User: The target is a peptidase A2 domain-containing protein from Paenibacillaceae, possibly just one domain of it.

Target sequence: MRIQIQNGLPIVSMTLKQDQKSIHLTNVLFDTGCAATVFDTDLLSRIGIQIDFMNGKAKRMYGIGGTSEICYEQIIPNLKIDTIQFTSFPIQLGSIQEPYGFDGILGIDFMLRAKLKADFESLQIFYSS

Starting minibinder: MVKLKVLEKLPIKLSSKTVVLLVEDQNGNREWVPGLVENGEVHVWVKVDGKVYEFIFPLDSLSGDIVNLEVEATREV

In silico complex, binder last:
Amino acid sequence: MRIQIQNGLPIVSMTLKQDQKSIHLTNVLFDTGCAATVFDTDLLSRIGIQIDFMNGKAKRMYGIGGTSEICYEQIIPNLKIDTIQFTSFPIQLGSIQEPYGFDGILGIDFMLRAKLKADFESLQIFYSS
Amino acid sequence: MVKLKVLEKLPIKLSSKTVVLLVEDQNGNREWVPGLVENGEVHVWVKVDGKVYEFIFPLDSLSGDIVNLEVEATREV
Repeated sequence: MRIQIQNGLPIVSMTLKQDQKSIHLTNVLFDTGCAATVFDTDLLSRIGIQIDFMNGKAKRMYGIGGTSEICYEQIIPNLKIDTIQFTSFPIQLGSIQEPYGFDGILGIDFMLRAKLKADFESLQIFYSS
Repeated sequence: MVKLKVLEKLPIKLSSKTVVLLVEDQNGNREWVPGLVENGEVHVWVKVDGKVYEFIFPLDSLSGDIVNLEVEATREV
């Protein structure tokens, strides 16, 4: 995985797959300061991931300086992100493409689960297999 | 008869087809819930005393951010 620096921010690309459908996201913010991974709801709907109005939970996400956003957390069964298969992965869904221009925010929860190593000298991210 | 108070419409969107609402159930519990906007109506699902209920009301009843609407459950899910 390569990091592209855009407007001073680390941007990555990744492919999400569920069942027989996939989407390639090219504008995902790599953010070690974000506790949980967020993807744009309307983008994920293209591969059949919909808001689970009955079983998800609205959660407040806090940023530095006390700012917060409301996201919707739900468990996505059998989600594949790049080469990594998750049996059960809680993700945050929200409207982020329109207000921020990102397809998603890759948070520390994914980085720990995927055991990532980020090298800012080479601008590369390595999955640990 | 299960009732729900819709207190606020938050300025936050989860998707192009949803609203986010602050609601209060008959036990006084408050939570943020998504509402599905479809055919001029809003559909909300809330768990009350271990059971999920669907509440349906007109979208135009959500004028402004402070709503103060009380609705009865349309059905148990």

Where do they meet?

Advisor: All structures and binding outcomes here are computed, not measured. The site is largely hydrophobic, built around target Ile51, Phe53, Met54, Ile70 and Tyr72. Binder strands cover it, while a binder loop hydrogen-bonds to target Thr41 and Asp42. Each variant mutates the baseline, the best binder so far, and is compared with it.

User: Up, down, or flat: binding with arginine in place of Leu14 and tyrosine in place of Val77?

Advisor: Far down, by prediction. Leu14 nestles against target Ile51, Cys71 and Tyr72, and Val77 against target Met54. The variant cannot be placed reliably. A charge in leucine's greasy niche is a plausible cause, though tyrosine may contribute.

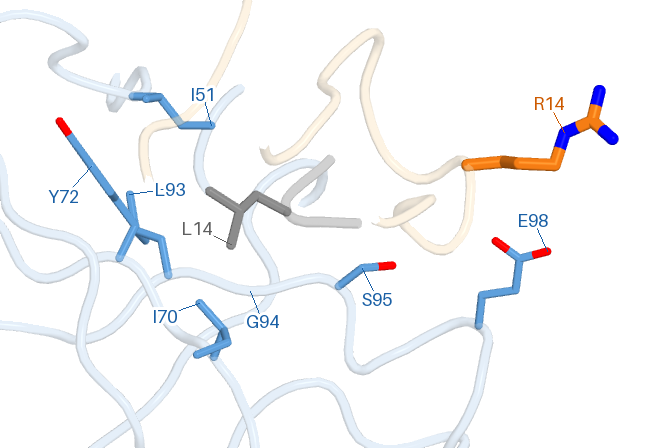
Arginine in place of Leu14, overlaid on the earlier pose near target Ile51 and Tyr72, with the old side chain gray, the new orange and target residues blue. Each close-up shows one of several predicted models, with close polar atoms joined by dashes; the description keeps to bonds found in a majority of the models.

User: Say whether aspartate in place of Ser15, with glutamine in place of Trp45, raises binding.

Advisor: It doesn't; predicted binding drops sharply. Ser15 rests on target Thr41, and Trp45 covers target Phe53 and Met54. No dependable complex emerges, but polar glutamine seems a poor substitute for that broad ring.

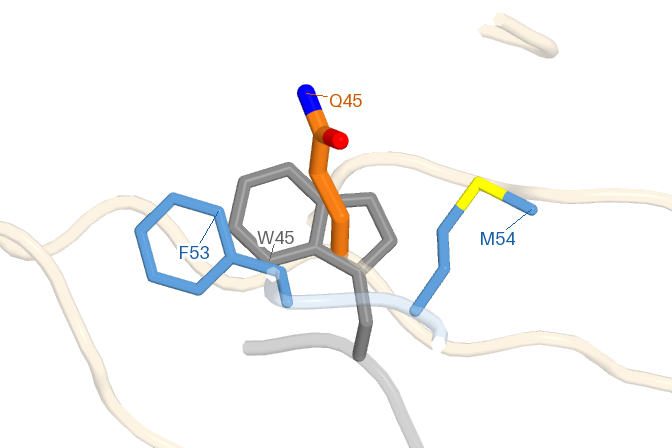
Glutamine in place of Trp45, beside target Phe53 and Met54.

User: Determine whether binding rises with threonine in place of Ser16 and isoleucine in place of Trp45.

Advisor: No, it is predicted to fall steeply. Ser16 makes a backbone hydrogen bond to target Asp42, and the new contacts are uncertain. Branched threonine might disturb the loop, or isoleucine might cover target Phe53 poorly.

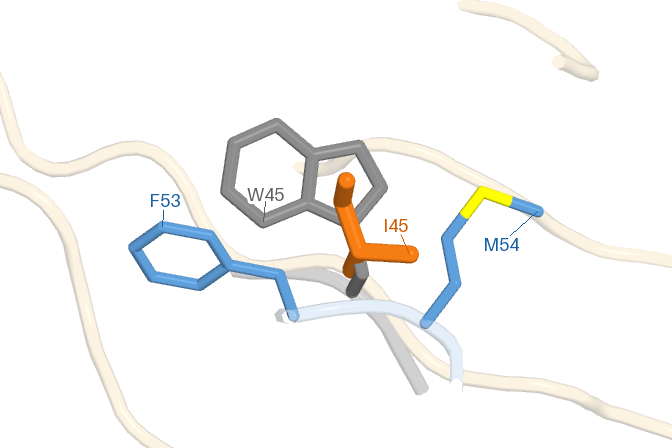
Isoleucine in place of Trp45, beside target Phe53 and Met54.

User: How does glutamate in place of Ile12, with proline in place of Ser15, change affinity?

Advisor: It probably lowers it, according to the prediction. The original residues lie against target Ile70 and Thr41, respectively. Rigid proline could distort the loop, but without a trustworthy structure the cause stays open.

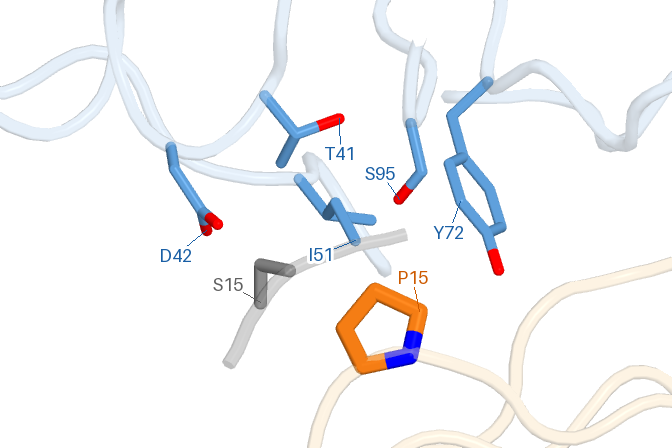
Proline in place of Ser15, near target Thr41 and Asp42.

User: With methionine in place of Lys13 and isoleucine in place of Ser16, does the binder hold on as well?

Advisor: No, its predicted hold is much weaker. Lys13 only grazes target Ser95, whereas Ser16 bonds to target Asp42. The variant's placement is unclear, though bulky, nonpolar isoleucine may suit that polar edge badly.

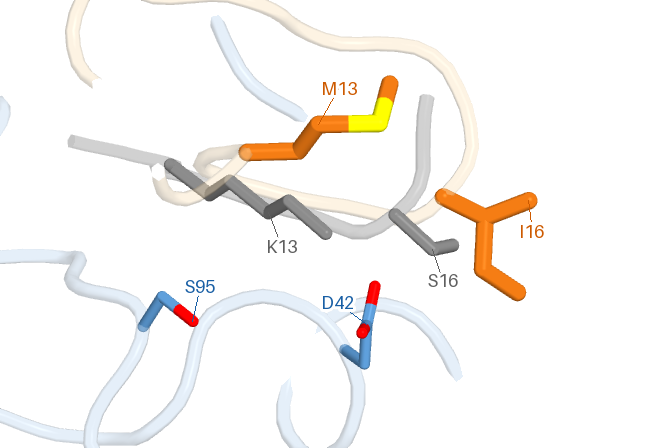
Isoleucine in place of Ser16 and methionine in place of Lys13, near target Asp42 and Ser95.

User: Is binding impaired by methionine in place of Trp32 and tryptophan in place of Val52?

Advisor: Not at all; predicted binding is enhanced, and this becomes the baseline. Binder position 32 trades target Arg60 and Ile70 for Ala58. Trp52 presses on target Met54, which valine hardly reaches. The added hydrophobic coverage may help, but neither mutation is tested alone.

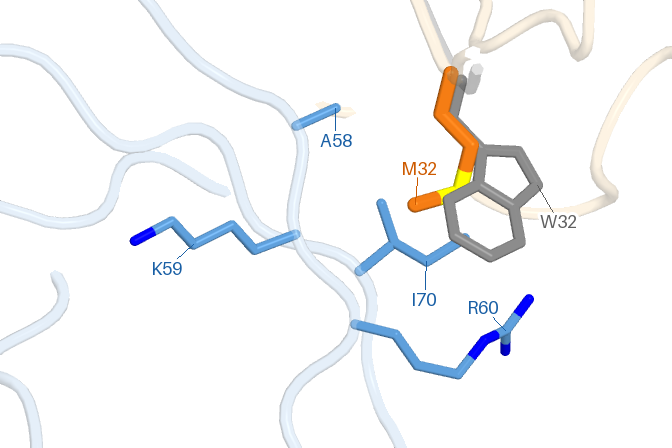
Methionine in place of Trp32, near target Ala58, Arg60 and Ile70.

User: Up, down, or flat: binding with isoleucine in place of Leu36 and phenylalanine in place of Trp45?

Advisor: Sharply down, as modelled. Both original residues touch target Phe53, so reshaping them together may spoil the fit around its ring. There is no reliable pose to confirm that.

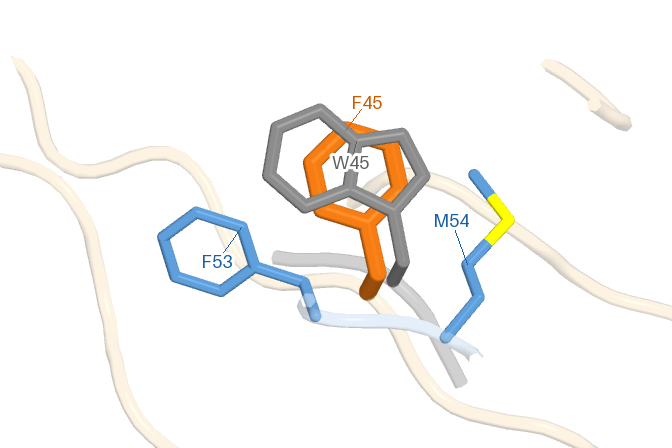
Phenylalanine in place of Trp45, beside target Phe53 and Met54.

User: Say whether glutamate in place of Ile12, with phenylalanine in place of Trp45, raises binding.

Advisor: It does, greatly, in the prediction, and both mutations join the baseline. Glu12 keeps contact with target Ile70 and adds a salt bridge to target Arg60. Phe45 still covers target Phe53 and Met54, while binder Leu14 and Val20 gain contact with Ile70. Each mutation appears in an earlier losing variant, which casts suspicion on their partners there, Pro15 and Ile36.

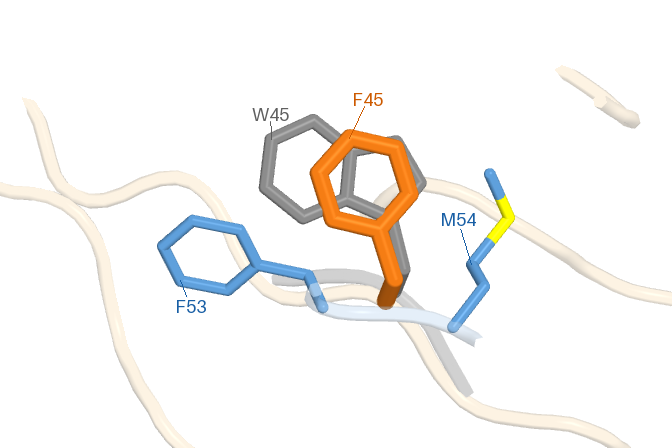
Phenylalanine in place of Trp45, beside target Phe53 and Met54.

User: Determine whether binding rises with glutamine in place of Glu12, leucine in place of Pro34, tyrosine in place of Phe45 and isoleucine in place of Val77.

Advisor: No, computed binding falls a long way. Neutral Gln12 loses the salt bridge, while the other mutated positions keep their partners. Binder Leu14 also leaves target Ile51 and Ile70, and binder Ser16 loses its bond to target Asp42, suggesting a loosened loop.

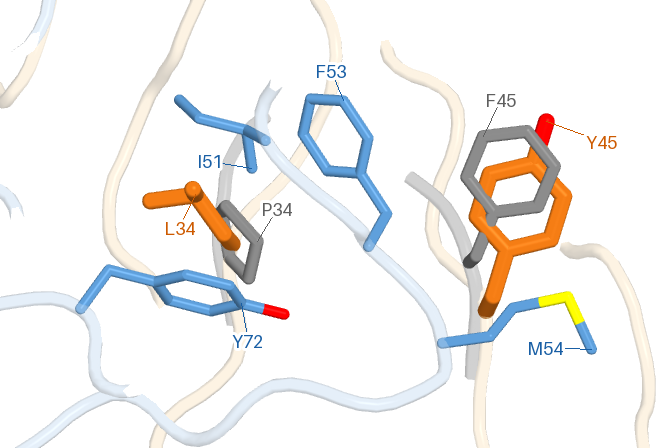
Leucine in place of Pro34 and tyrosine in place of Phe45, near target Phe53, Met54 and Tyr72.

User: How does proline in place of Lys13, with isoleucine in place of Val77, change affinity?

Advisor: It is expected to lower it. Pro13 still brushes target Ser95, losing only a faint touch on Ile70, and Ile77 keeps target Met54. The contacts explain little, though proline may constrain the backbone.

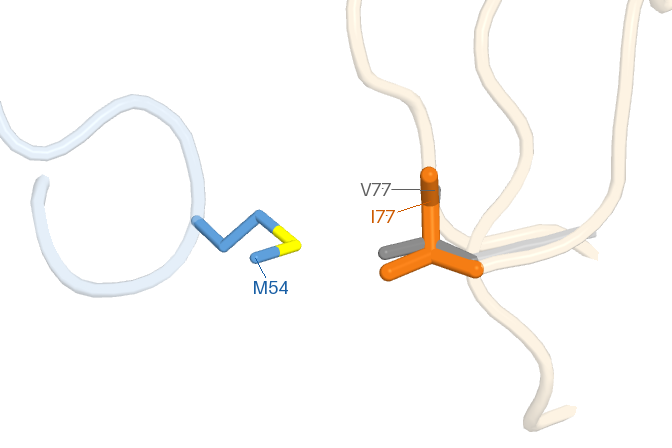
Isoleucine in place of Val77, beside target Met54.

User: Does the binder hold on as well with arginine in place of Lys13, alanine in place of Val20, glutamate in place of Gly35 and aspartate in place of Phe45?

Advisor: No, its modelled hold is far weaker. Asp45 keeps target Met54 but loses Phe53, while the other mutated positions retain their contacts. Replacing a ring with a charge on this hydrophobic patch is the likeliest cost.

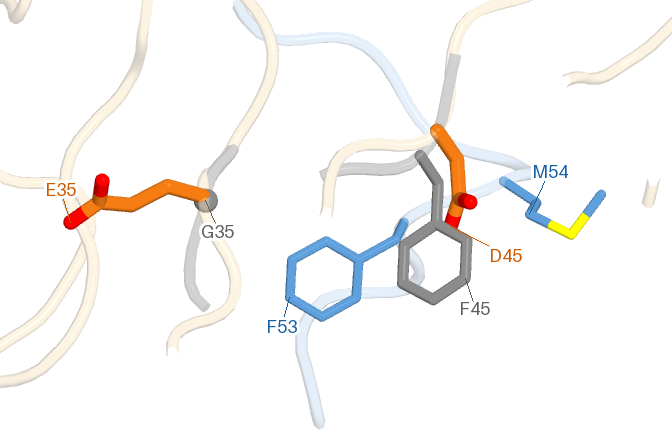
Aspartate in place of Phe45 and glutamate in place of Gly35, near target Phe53 and Met54.

User: Is binding impaired by alanine in place of Lys13 and leucine in place of Phe45?

Advisor: Yes, predicted binding is impaired. Ala13 gives up a glancing contact with target Ile70. Leu45 touches target Met54 but misses Phe53, suggesting that hydrophobicity alone is insufficient here.

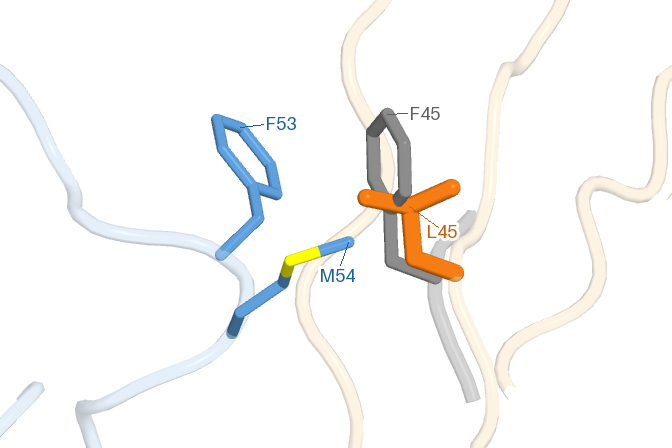
Leucine in place of Phe45, beside target Phe53 and Met54.

User: Up, down, or flat: binding with valine in place of both Met32 and Phe45?

Advisor: Far down, as computed. Met32 lies against target Ala58 and Lys59, whereas Val32 only skims Ala58 and Ile70. Val45 loses target Phe53, and binder Leu10 and Thr18 lose packing too. The valines are probably too short.

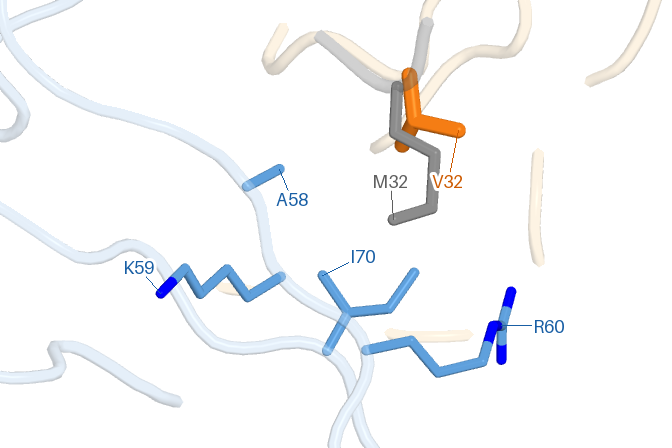
Valine in place of Met32, near target Ala58, Lys59 and Ile70.

User: Say whether binding is raised by methionine in place of Leu10, phenylalanine in place of Val20, isoleucine in place of Met32 and phenylalanine in place of Trp52.

Advisor: It is, by prediction, making this the baseline. Where Val20 meets only target Ile70, Phe20 also reaches Ala58, Cys71 and Tyr72. Ile32 sits against target Ala58 and Ile70, while Met10 and Phe52 keep target Ile70 and Met54, respectively. Fuller packing plausibly helps, though no mutation is isolated.

The loop's contacts shift too. Binder Glu12 exchanges its salt bridge for a hydrogen bond to the backbone of target Ile70, approaching the target's like-charged Glu69. Binder Lys13 gains a backbone hydrogen bond with target Ser95, and binder Leu14 leaves target Ile70 and Cys71.

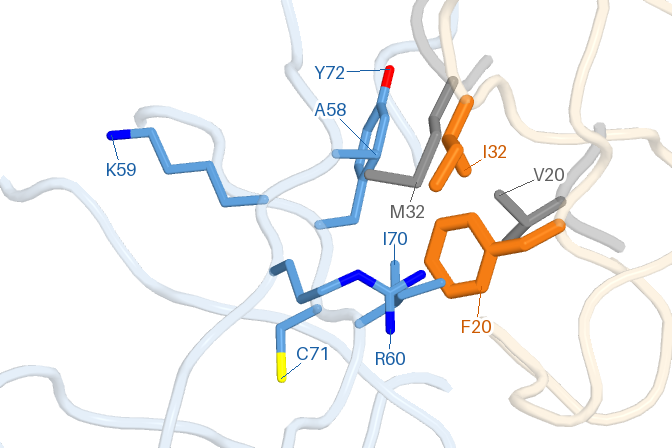
Isoleucine in place of Met32 and phenylalanine in place of Val20, near target Ala58, Ile70, Cys71 and Tyr72.

User: Determine whether binding rises with glutamine in place of Ser16 and leucine in place of Val77.

Advisor: No, predicted binding stays about flat, so the baseline stands. Gln16 keeps the backbone bond to target Asp42 and replaces serine's additional hydrogen bond with packing, perhaps an even trade. Leu77 still meets target Met54.

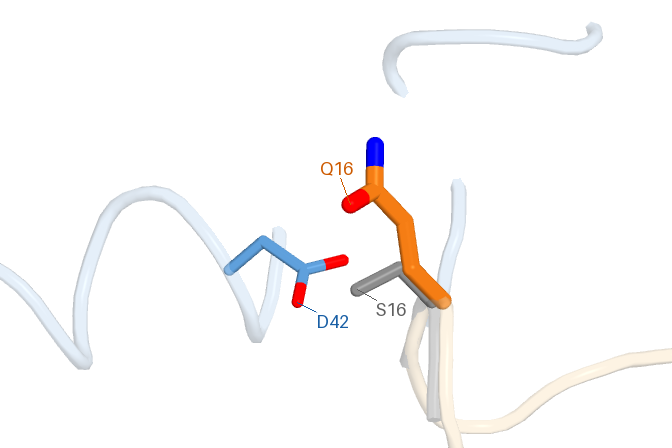
Glutamine in place of Ser16, beside target Asp42.

User: How does affinity change with histidine in place of Met10, methionine in place of both Phe20 and Leu36, and arginine in place of Phe52?

Advisor: It is expected to drop greatly. Met20 only grazes target Ala58 and Ile70, and binder Leu14 and Ser16 lose backbone bonds to target Ser95 and Asp42. His10 and Met36 keep their partners. Arg52 adds a hydrogen bond to the backbone of target Met54, apparently too little to offset the lost ring and loop contacts.

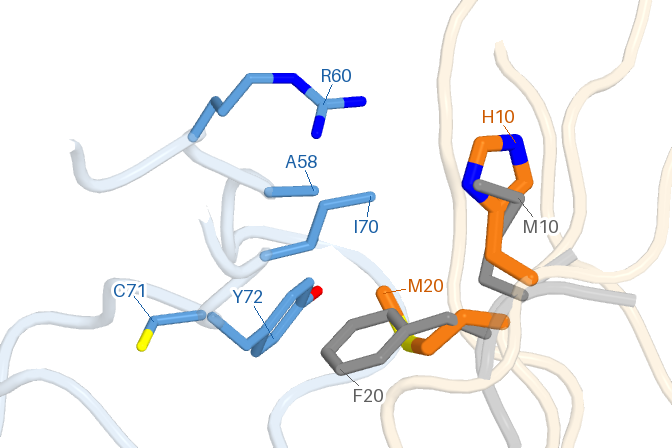
Methionine in place of Phe20 and histidine in place of Met10, near target Ala58, Ile70 and Tyr72.

User: Which design is best overall?

Advisor: The one carrying Met10, Glu12, Phe20, Ile32, Phe45 and Phe52, which has a confidently modelled interface and is predicted to bind far better than the start.

Its sequence: MVKLKVLEKMPEKLSSKTVFLLVEDQNGNREIVPGLVENGEVHVFVKVDGKFYEFIFPLDSLSGDIVNLEVEATREV

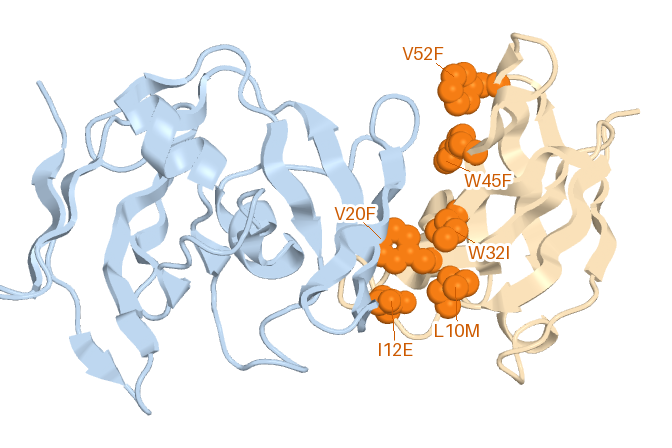
The final complex, with the target pale blue, the binder pale orange and side chains that differ from the start as orange spheres.

User: What does this target want from a binder?

Advisor: The predictions favor broad hydrophobic coverage, though combined mutations make each preference an inference. On the binder, that means phenylalanine at 45 against target Phe53, phenylalanine at 20 across target Ala58, Ile70 and Tyr72, sizeable nonpolar residues at 10 and 32, and an aromatic at 52 against target Met54. In the loop, they favor glutamate at 12, leucine at 14 and intact backbone bonds to target Thr41, Asp42 and Ser95.

They disfavor nonaromatic residues at binder position 45, arginine at 14, proline at 13 or 15, threonine or isoleucine at 16, and replacing Leu36.